# Minibinder variants against a Bacillota PTS EIIB type-4 protein

A phenylalanine projecting from a helix was the most distinctive residue of this site, the anchor of a largely nonpolar patch bordered by charged side chains. The target was a PTS EIIB type-4 domain-containing protein from Bacillota, and the sequence used may represent a single domain of it.

Target sequence: MSIVLARIDDRLIHGQVMTSWLNYTGANRIIIIDDETANDTFLKMIVTSVAPANIKTEVFGTNDGVDAIKQLTEADKVIILAKSPEVYVALTNQGISLEKINIGGMGAKEGRTKFYKNISASSAEKESLKKLVDAGAAVTIQIIAEDKAIDVAKLLT

Starting binder sequence: MEGYSDKEQLEFVFAELEETLKPHPKLRKFLERYWNKNFGDPPNYKEALFMGRILLKVVKGYIKWNQ

In silico complex, binder last:
Amino acid sequence: MSIVLARIDDRLIHGQVMTSWLNYTGANRIIIIDDETANDTFLKMIVTSVAPANIKTEVFGTNDGVDAIKQLTEADKVIILAKSPEVYVALTNQGISLEKINIGGMGAKEGRTKFYKNISASSAEKESLKKLVDAGAAVTIQIIAEDKAIDVAKLLT
Amino acid sequence: MEGYSDKEQLEFVFAELEETLKPHPKLRKFLERYWNKNFGDPPNYKEALFMGRILLKVVKGYIKWNQ
């Protein structure tokens, strides 16, 4: 599978991705899917500059991201990053198969309530997570690779 | 390392950012909003220092390419 991690994180790329998950997965590419970031040249430069120079890091809006993922080869080991579960629902609706989805960061903000420890979700975000589970994805909360993964399907009932 | 704490090193980075951004007030305002959206007060200083150094590099590159 060309996708070695599909992660939800409010902060997109930061130290946890770089130290824990890059080492654990052996990824050689990062694809960030976020419409706001993709449409802002300066914000895109900030985000792509966070990753190590030897890791090809790209930012796409949802449609361009679908195209980029469909063009991955077996040589690609990709981490996908998005800010919310609805992005992954959109990818699935456009034919991207996602076997596993990681929740690393969904912090408190307006419209969200506590879901599990430091993870918060709105009603709409919980519904998106349920769609991903129902589509067959193993959805887990795991902040760093060394943590025990927490099964989200159990938390949605 | 020079024996400065992460907080002290971040202060040096911010001083250099301020000097670099002095002739670029719109860019400065954008970066201030970006910082406040991504970091609390006080921030985690190790993470903040890492990001501050990246912002300094990006800002200098952006200014050079747009002059």
């Amino acid at each position: 599978m060309s996708i070695v991690l599909a992660r939800i994180d409010d902060r997109l790329i930061h130290g946890q991705v770089m130290t824990s998950w890059l080492n654990y997965t052996g990824a050689n590419r990062i694809i960030i899917i976020d419409d706001e970031t993709a449409n802002d040249t300066f914000l895109k430069m900030i985000v792509t500059s966070v990753a190590p120079a030897n890791i090809k890091t790209e930012v796409f809006g949802t449609n361009d991201g679908v195209d980029a993922i469909k063009q991955l080869t077996e040589a690609d080991k990709v981490i996908i990053l998005a800010k919310s579960p609805e992005v992954y629902v959109a990818l699935t609706n456009q034919g991207i198969s996602l076997e596993k989805i990681n929740i690393g960061g969904m912090g408190a903000k307006e419209g969200r309530t506590k879901f599990y420890k430091n993870i918060s979700a709105s009603s709409a975000e919980k519904e998106s997570l349920k769609k991903l589970v129902d589509a067959g994805a193993a959805v887990t909360i795991q902040i760093i690779a060394e943590d025990k993964a927490i099964d989200v399907a159990k938390l949605l009932t | 390392m020079e024996g400065y704490s992460d907080k002290e090193q971040l202060e040096f980075v911010f001083a250099e950012l301020e000097e670099t951004l002095k002739p670029h007030p719109k860019l400065r305002k954008f970066l201030e909003r970006y910082w406040n959206k991504n970091f609390g007060d006080p921030p985690n200083y190790k993470e903040a220092l890492f990001m501050g150094r990246i912002l300094l590099k990006v800002v200098k590159g952006y200014i050079k390419w747009n002059q």

Nothing was measured in a laboratory; all structures and effects were computed.

In the starting model, L27, F30 and L31 on binder helix 2 and V58 and Y62 on binder helix 3 gathered around that phenylalanine, target F42. Binder Y34, M51, I54 and L55 covered the adjoining target surface at L43, I46, S49 and V50. Salt bridges joined binder K37 to target E36 and binder E47 to target R11. Each replacement was made in the binder and judged against the reference, meaning the best design up to that point.

## 1. V58->G

Binder V58, on helix 3, rested against target F42 and M45. Glycine was expected to reduce affinity, and the starting design remained the reference. The variant could not be placed reliably on the target. Glycine probably both emptied a nonpolar contact and loosened the helix.

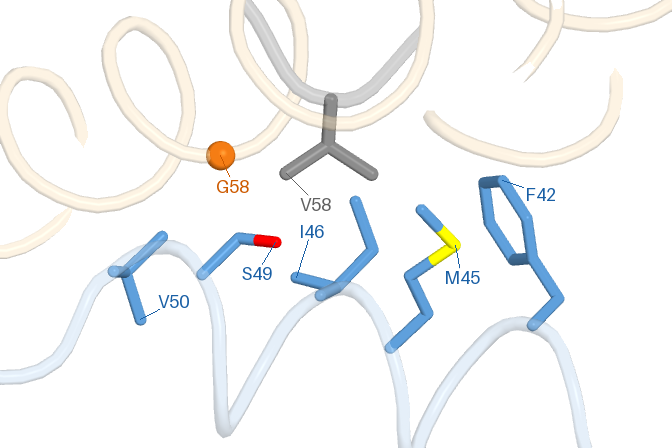
V58->G, with the old side chain in gray, the new residue in orange and target F42, M45, I46, S49 and V50 in blue. Here and below, any dashes link polar atoms that lie close in one sampled model; a bond that most other predictions lack is treated as absent in the text.

## 2. L27->K

On helix 2, binder L27 lay against the ring of target F42. The predicted effect of lysine was negative, so leucine stayed. No dependable binding geometry emerged, but a flexible, charged side chain was plausibly a poorer cover for an aromatic ring than a branched hydrocarbon.

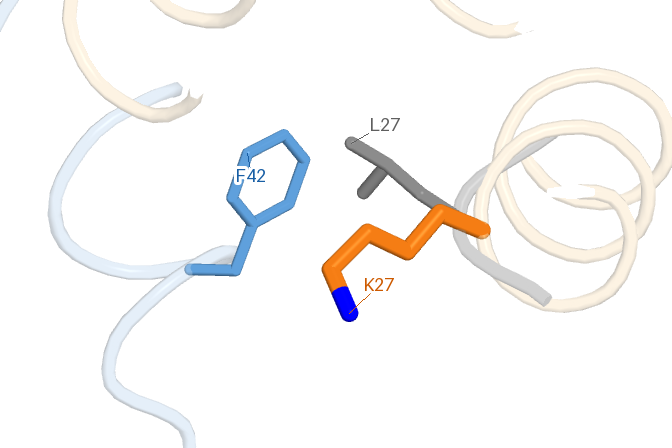
L27->K beside target F42, with the variant laid onto the earlier design's pose.

## 3. S5->T

Binder S5 sat in a loop and had no consistent contact with the target. Threonine was expected to reduce affinity and was not kept. The modelled complex became uncertain, and the contacts offered no explanation.

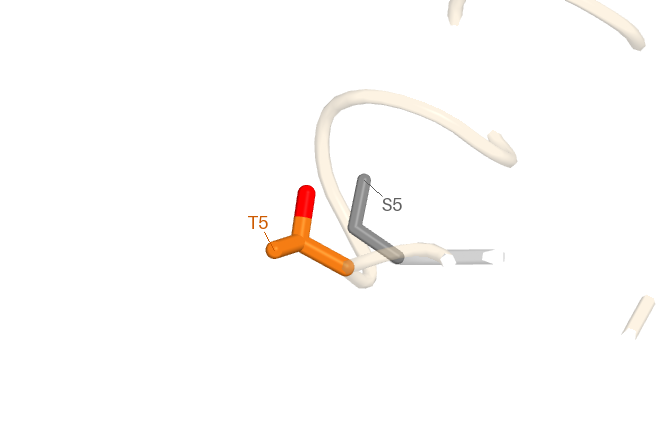
S5->T, with no target residue close enough to be drawn.

## 4. V59->W

Binder V59, on helix 3, only grazed target F42. Tryptophan had a negative predicted effect, leaving the reference unchanged. How this variant docked was unresolved. Its large ring system may have crowded the binder helices where they met around target F42.

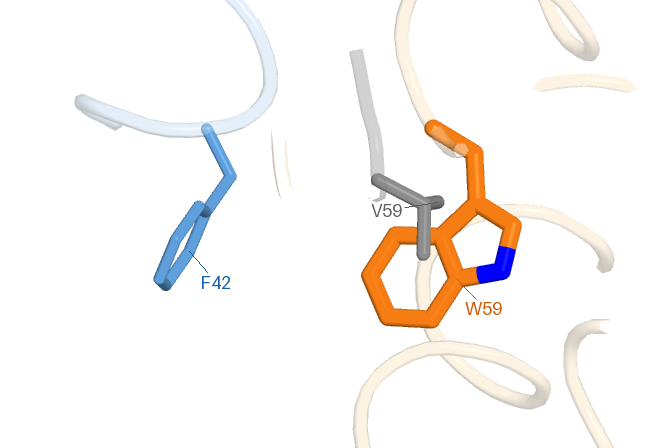
V59->W next to target F42.

## 5. V58->P

This variant put proline in place of the binder valine that touched target F42 and M45. The replacement was expected to reduce affinity and was dropped. No trustworthy pose was obtained. Proline lacks the backbone hydrogen needed for helical hydrogen bonding, so this result and the one for glycine both suggested that the position needed a nonpolar side chain on a regular helix.

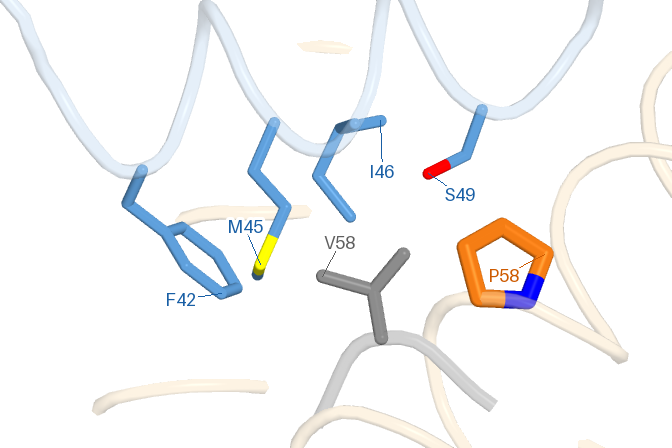
V58->P among target F42, M45, I46 and S49.

## 6. F50->D

Binder F50, on helix 3, made only glancing contact with target V50. For aspartate the predicted effect was negative, and phenylalanine was retained. The variant's position on the target was unclear. A carboxylate beside a nonpolar surface may have been costly to strip of water, or the binder may have needed the ring for its own packing.

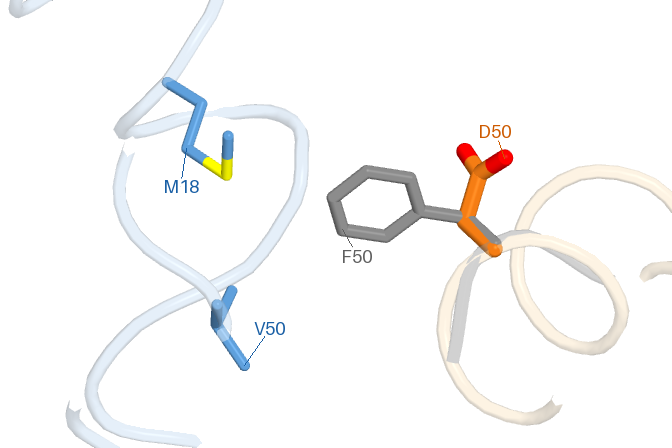
F50->D near target M18 and V50, with the variant superimposed on the earlier design's pose.

## 7. I54->V

Binder I54, on helix 3, sat against target S49 and V50. Shortening it to valine was expected to reduce affinity, so isoleucine stayed. The prediction settled on no clear arrangement. In this background, the interface may have had too little support elsewhere to absorb the loss of even one carbon.

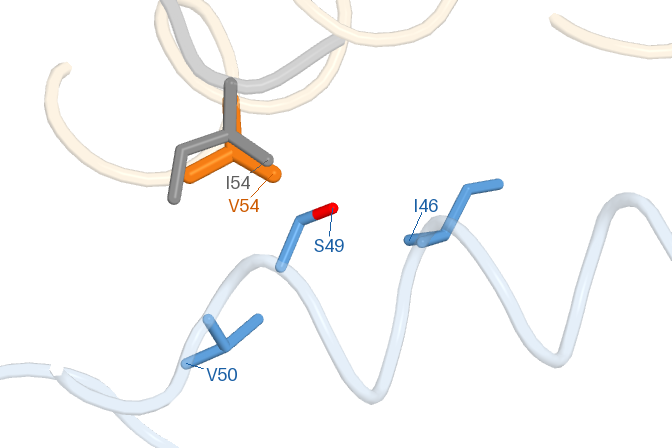
I54->V facing target I46, S49 and V50.

## 8. L31->Y

Binder L31 was part of the helix 2 surface that met target F42. Tyrosine gave a negative predicted effect and was set aside. Its contacts could not be read with confidence, though a long, rigid ring may have been too bulky for the space.

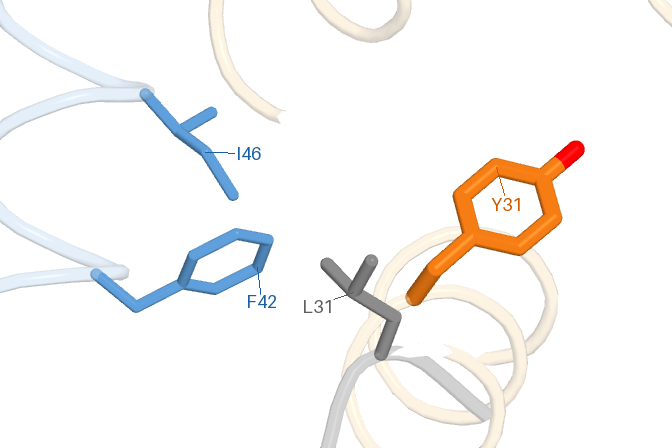
L31->Y beside target F42 and I46.

## 9. Y62->V

Late in helix 3, binder Y62 leaned on target F42 and M45. Valine was expected to reduce affinity, and the reference stood. No reliable complex was modelled. The short side chain probably could not reach the surface that the ring had covered.

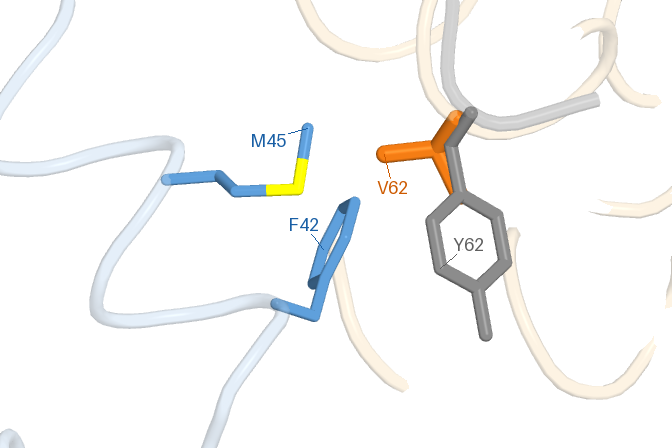
Y62->V near target F42 and M45.

## 10. Y34->F

Binder Y34, on helix 2, contacted target L43 and I46, and phenylalanine removed only its hydroxyl. The predicted effect was negative, so the starting design was still the reference. The pose was again doubtful, and no known hydrogen bond explained the loss. That such mild changes unsettled the prediction suggested a marginal starting interface, a reason to read these losses cautiously.

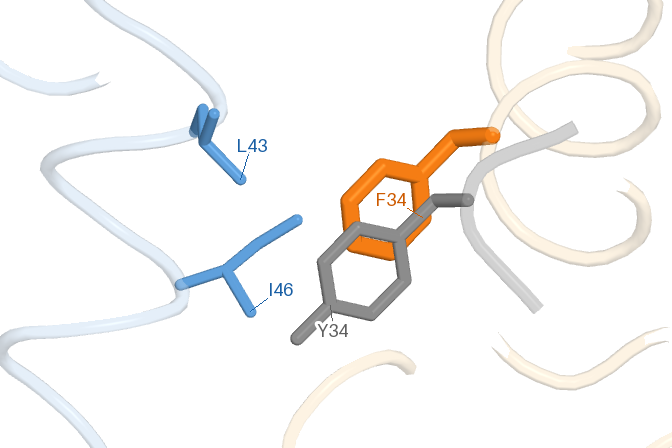
Y34->F alongside target L43 and I46.

## 11. F30->R

Binder F30, on helix 2, lay against target F42. Arginine was expected to enhance affinity greatly, and this variant became the reference.

Binder R30 kept the contact with target F42 and added a salt bridge to target D40. Arginine probably suited this boundary because its hydrocarbon stem could cover the ring while its charged tip reached the neighbouring carboxylate. The wider interface shifted too. Binder F50 gained packing against target G15, and binder Y62 against target T41, while binder L31 and Y34 lost close contact with target F42 and L43, respectively.

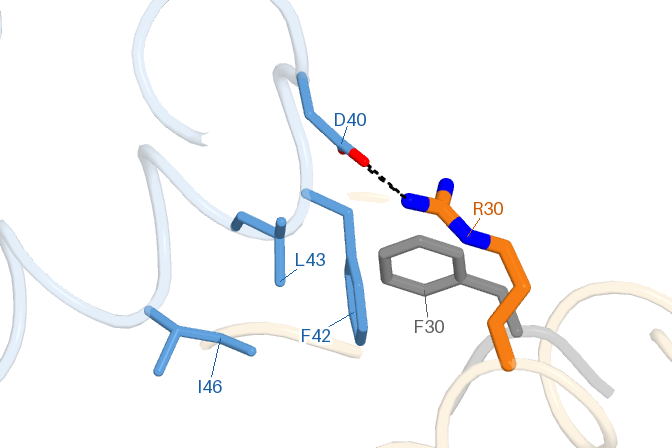
F30->R with target D40, F42, L43 and I46.

## 12. E47->R

Binder E47, on helix 3, had paired with target R11 in the starting design, but in the new reference it merely brushed target Q16. The predicted effect of arginine was strongly negative, and glutamate was kept.

Binder R47 ended up near target R11, and the contact between binder F50 and target G15 disappeared. Repulsion between the arginines probably pushed this part of the binder away from the target.

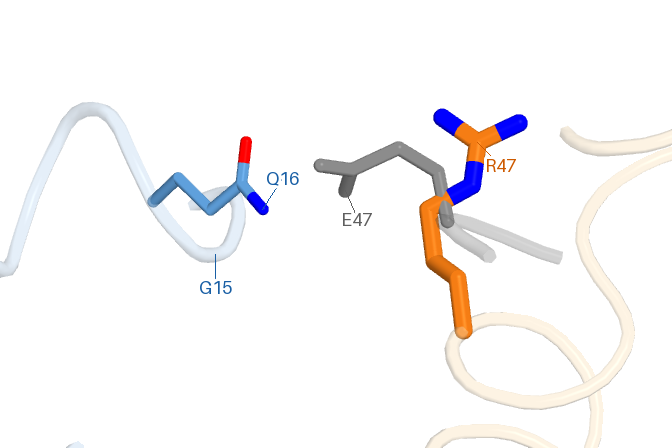
E47->R near target G15 and Q16.

## 13. P42->E

Binder P42 lay in the loop between helices 2 and 3, without a lasting target contact. Glutamate was expected to enhance affinity, so it joined R30 in the reference.

Binder E42 formed a salt bridge with target R11. Binder F39 also settled against target R11 and H14, and binder Y34 regained target L43, although binder Y62 let go of target T41. The new charge pair likely drew the binder loop toward this basic edge of the site, perhaps helped by the backbone freedom gained on removing proline.

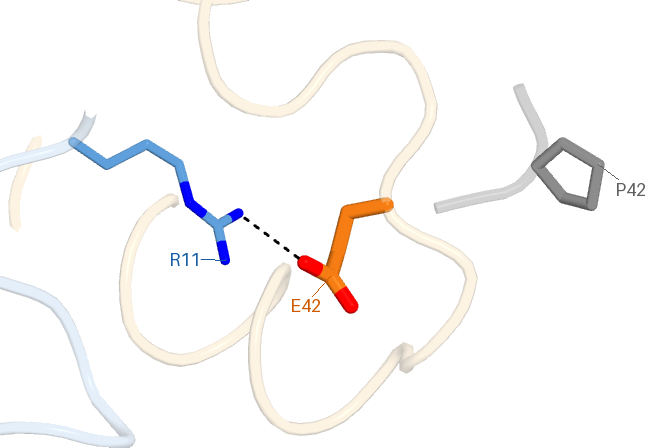
P42->E and target R11, with the old binder laid onto the new pose.

## 14. L31->A

By this stage, binder L31 only skimmed target F42. Alanine had a positive predicted effect and was carried forward with R30 and E42.

Binder A31 touched target F42 just as lightly, so the contacts did not explain the gain. Alanine favors helices, and its small size may have let the surrounding side chains fit more comfortably. A shortage of room would also agree with the earlier result for tyrosine.

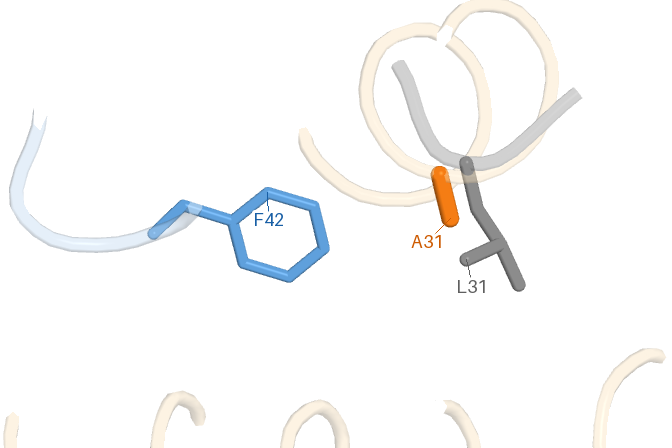
L31->A beside target F42.

## 15. F39->S

Binder F39, at the end of helix 2, rested on target R11 and H14. Serine was expected to reduce affinity and was not adopted.

Binder S39 made no persistent contact, and the losses spread to its neighbours. Binder N38 no longer packed against target R11, binder E42 lost its salt bridge to that arginine, and binder E47 lost a hydrogen bond to target H14 that was present in the reference. The aromatic ring seemed to brace this whole polar network.

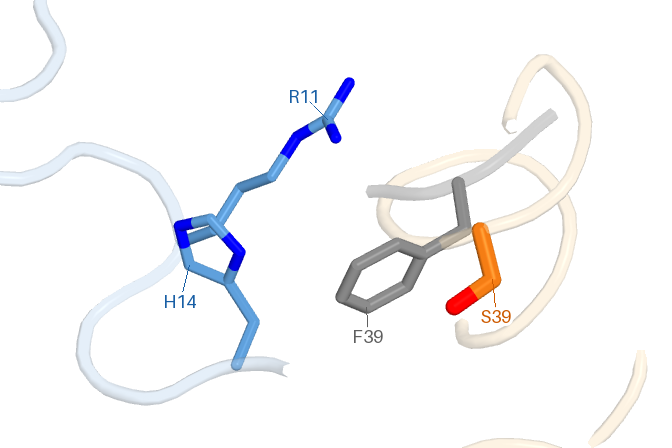
F39->S next to target R11 and H14.

## 16. I54->V

Valine was tried again at binder I54, which still met target S49 and V50, now in a reference carrying R30, A31 and E42. The predicted effect was about neutral, and the reference kept isoleucine.

Binder V54 touched the same target residues. The contrast with variant 7 suggested that an interface better anchored elsewhere could tolerate a small loss of packing here.

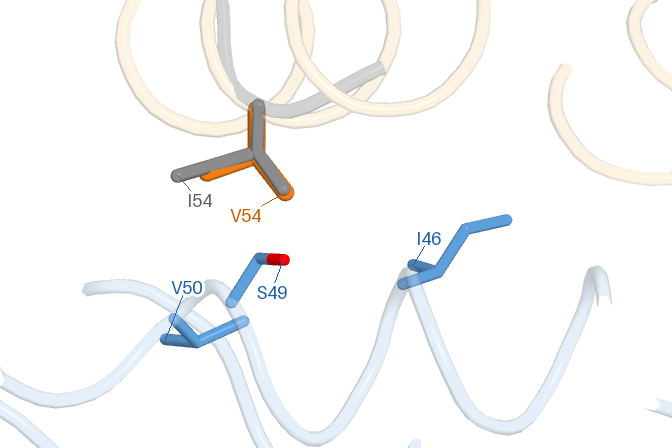
I54->V with target I46, S49 and V50.

## The final design

The best design overall was variant 14, which carried F30->R/L31->A/P42->E. Together, these replacements were expected to enhance affinity greatly over the start, and the interface was predicted with confidence.

Final binder sequence: MEGYSDKEQLEFVFAELEETLKPHPKLRKRAERYWNKNFGDEPNYKEALFMGRILLKVVKGYIKWNQ

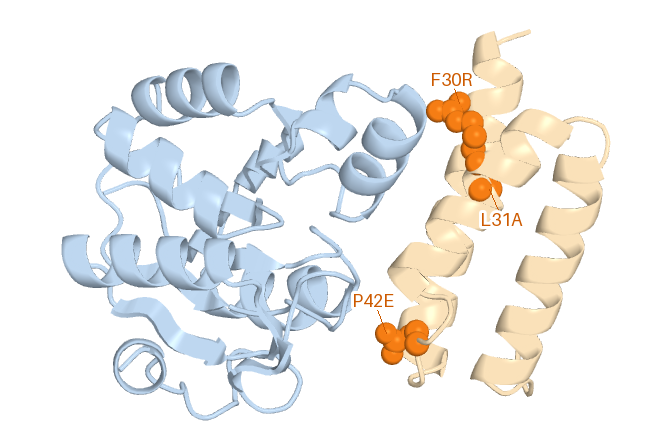
The whole final complex, with the target in pale blue, the binder in pale orange and the side chains that differ from the start as orange spheres.

## What the target wanted from a binder

The predictions favored a nonpolar centre built around target F42. In the final model, binder L27, V58, V59 and Y62 surrounded that ring, with V58 and Y62 also reaching target M45. Binder Y34, L55 and V58 covered target I46, while binder F50, M51 and I54 covered target V50. Small alanine was preferred at binder position 31, and position 54 accepted valine only in the improved background.

At the edges, the predictions favored complementary charges. Arginine at binder position 30 paired with target D40 without giving up target F42. At the other edge, glutamate at binder position 42 paired with target R11, and glutamate at binder position 47 hydrogen-bonded to target H14 and the backbone of target G15 and Q16. An aromatic ring at binder position 39 appeared to support this network, alongside a backbone hydrogen bond from binder N38 to target R11.

The clearest things to avoid were a positive charge at binder position 47, near target R11, and loss of the ring at binder position 39. With less certainty, because they were tested only in the starting design, the predictions also disfavored glycine or proline at binder position 58, lysine at 27, aspartate at 50, bulky rings at 31 or 59, and trimming the tyrosines at 34 or 62.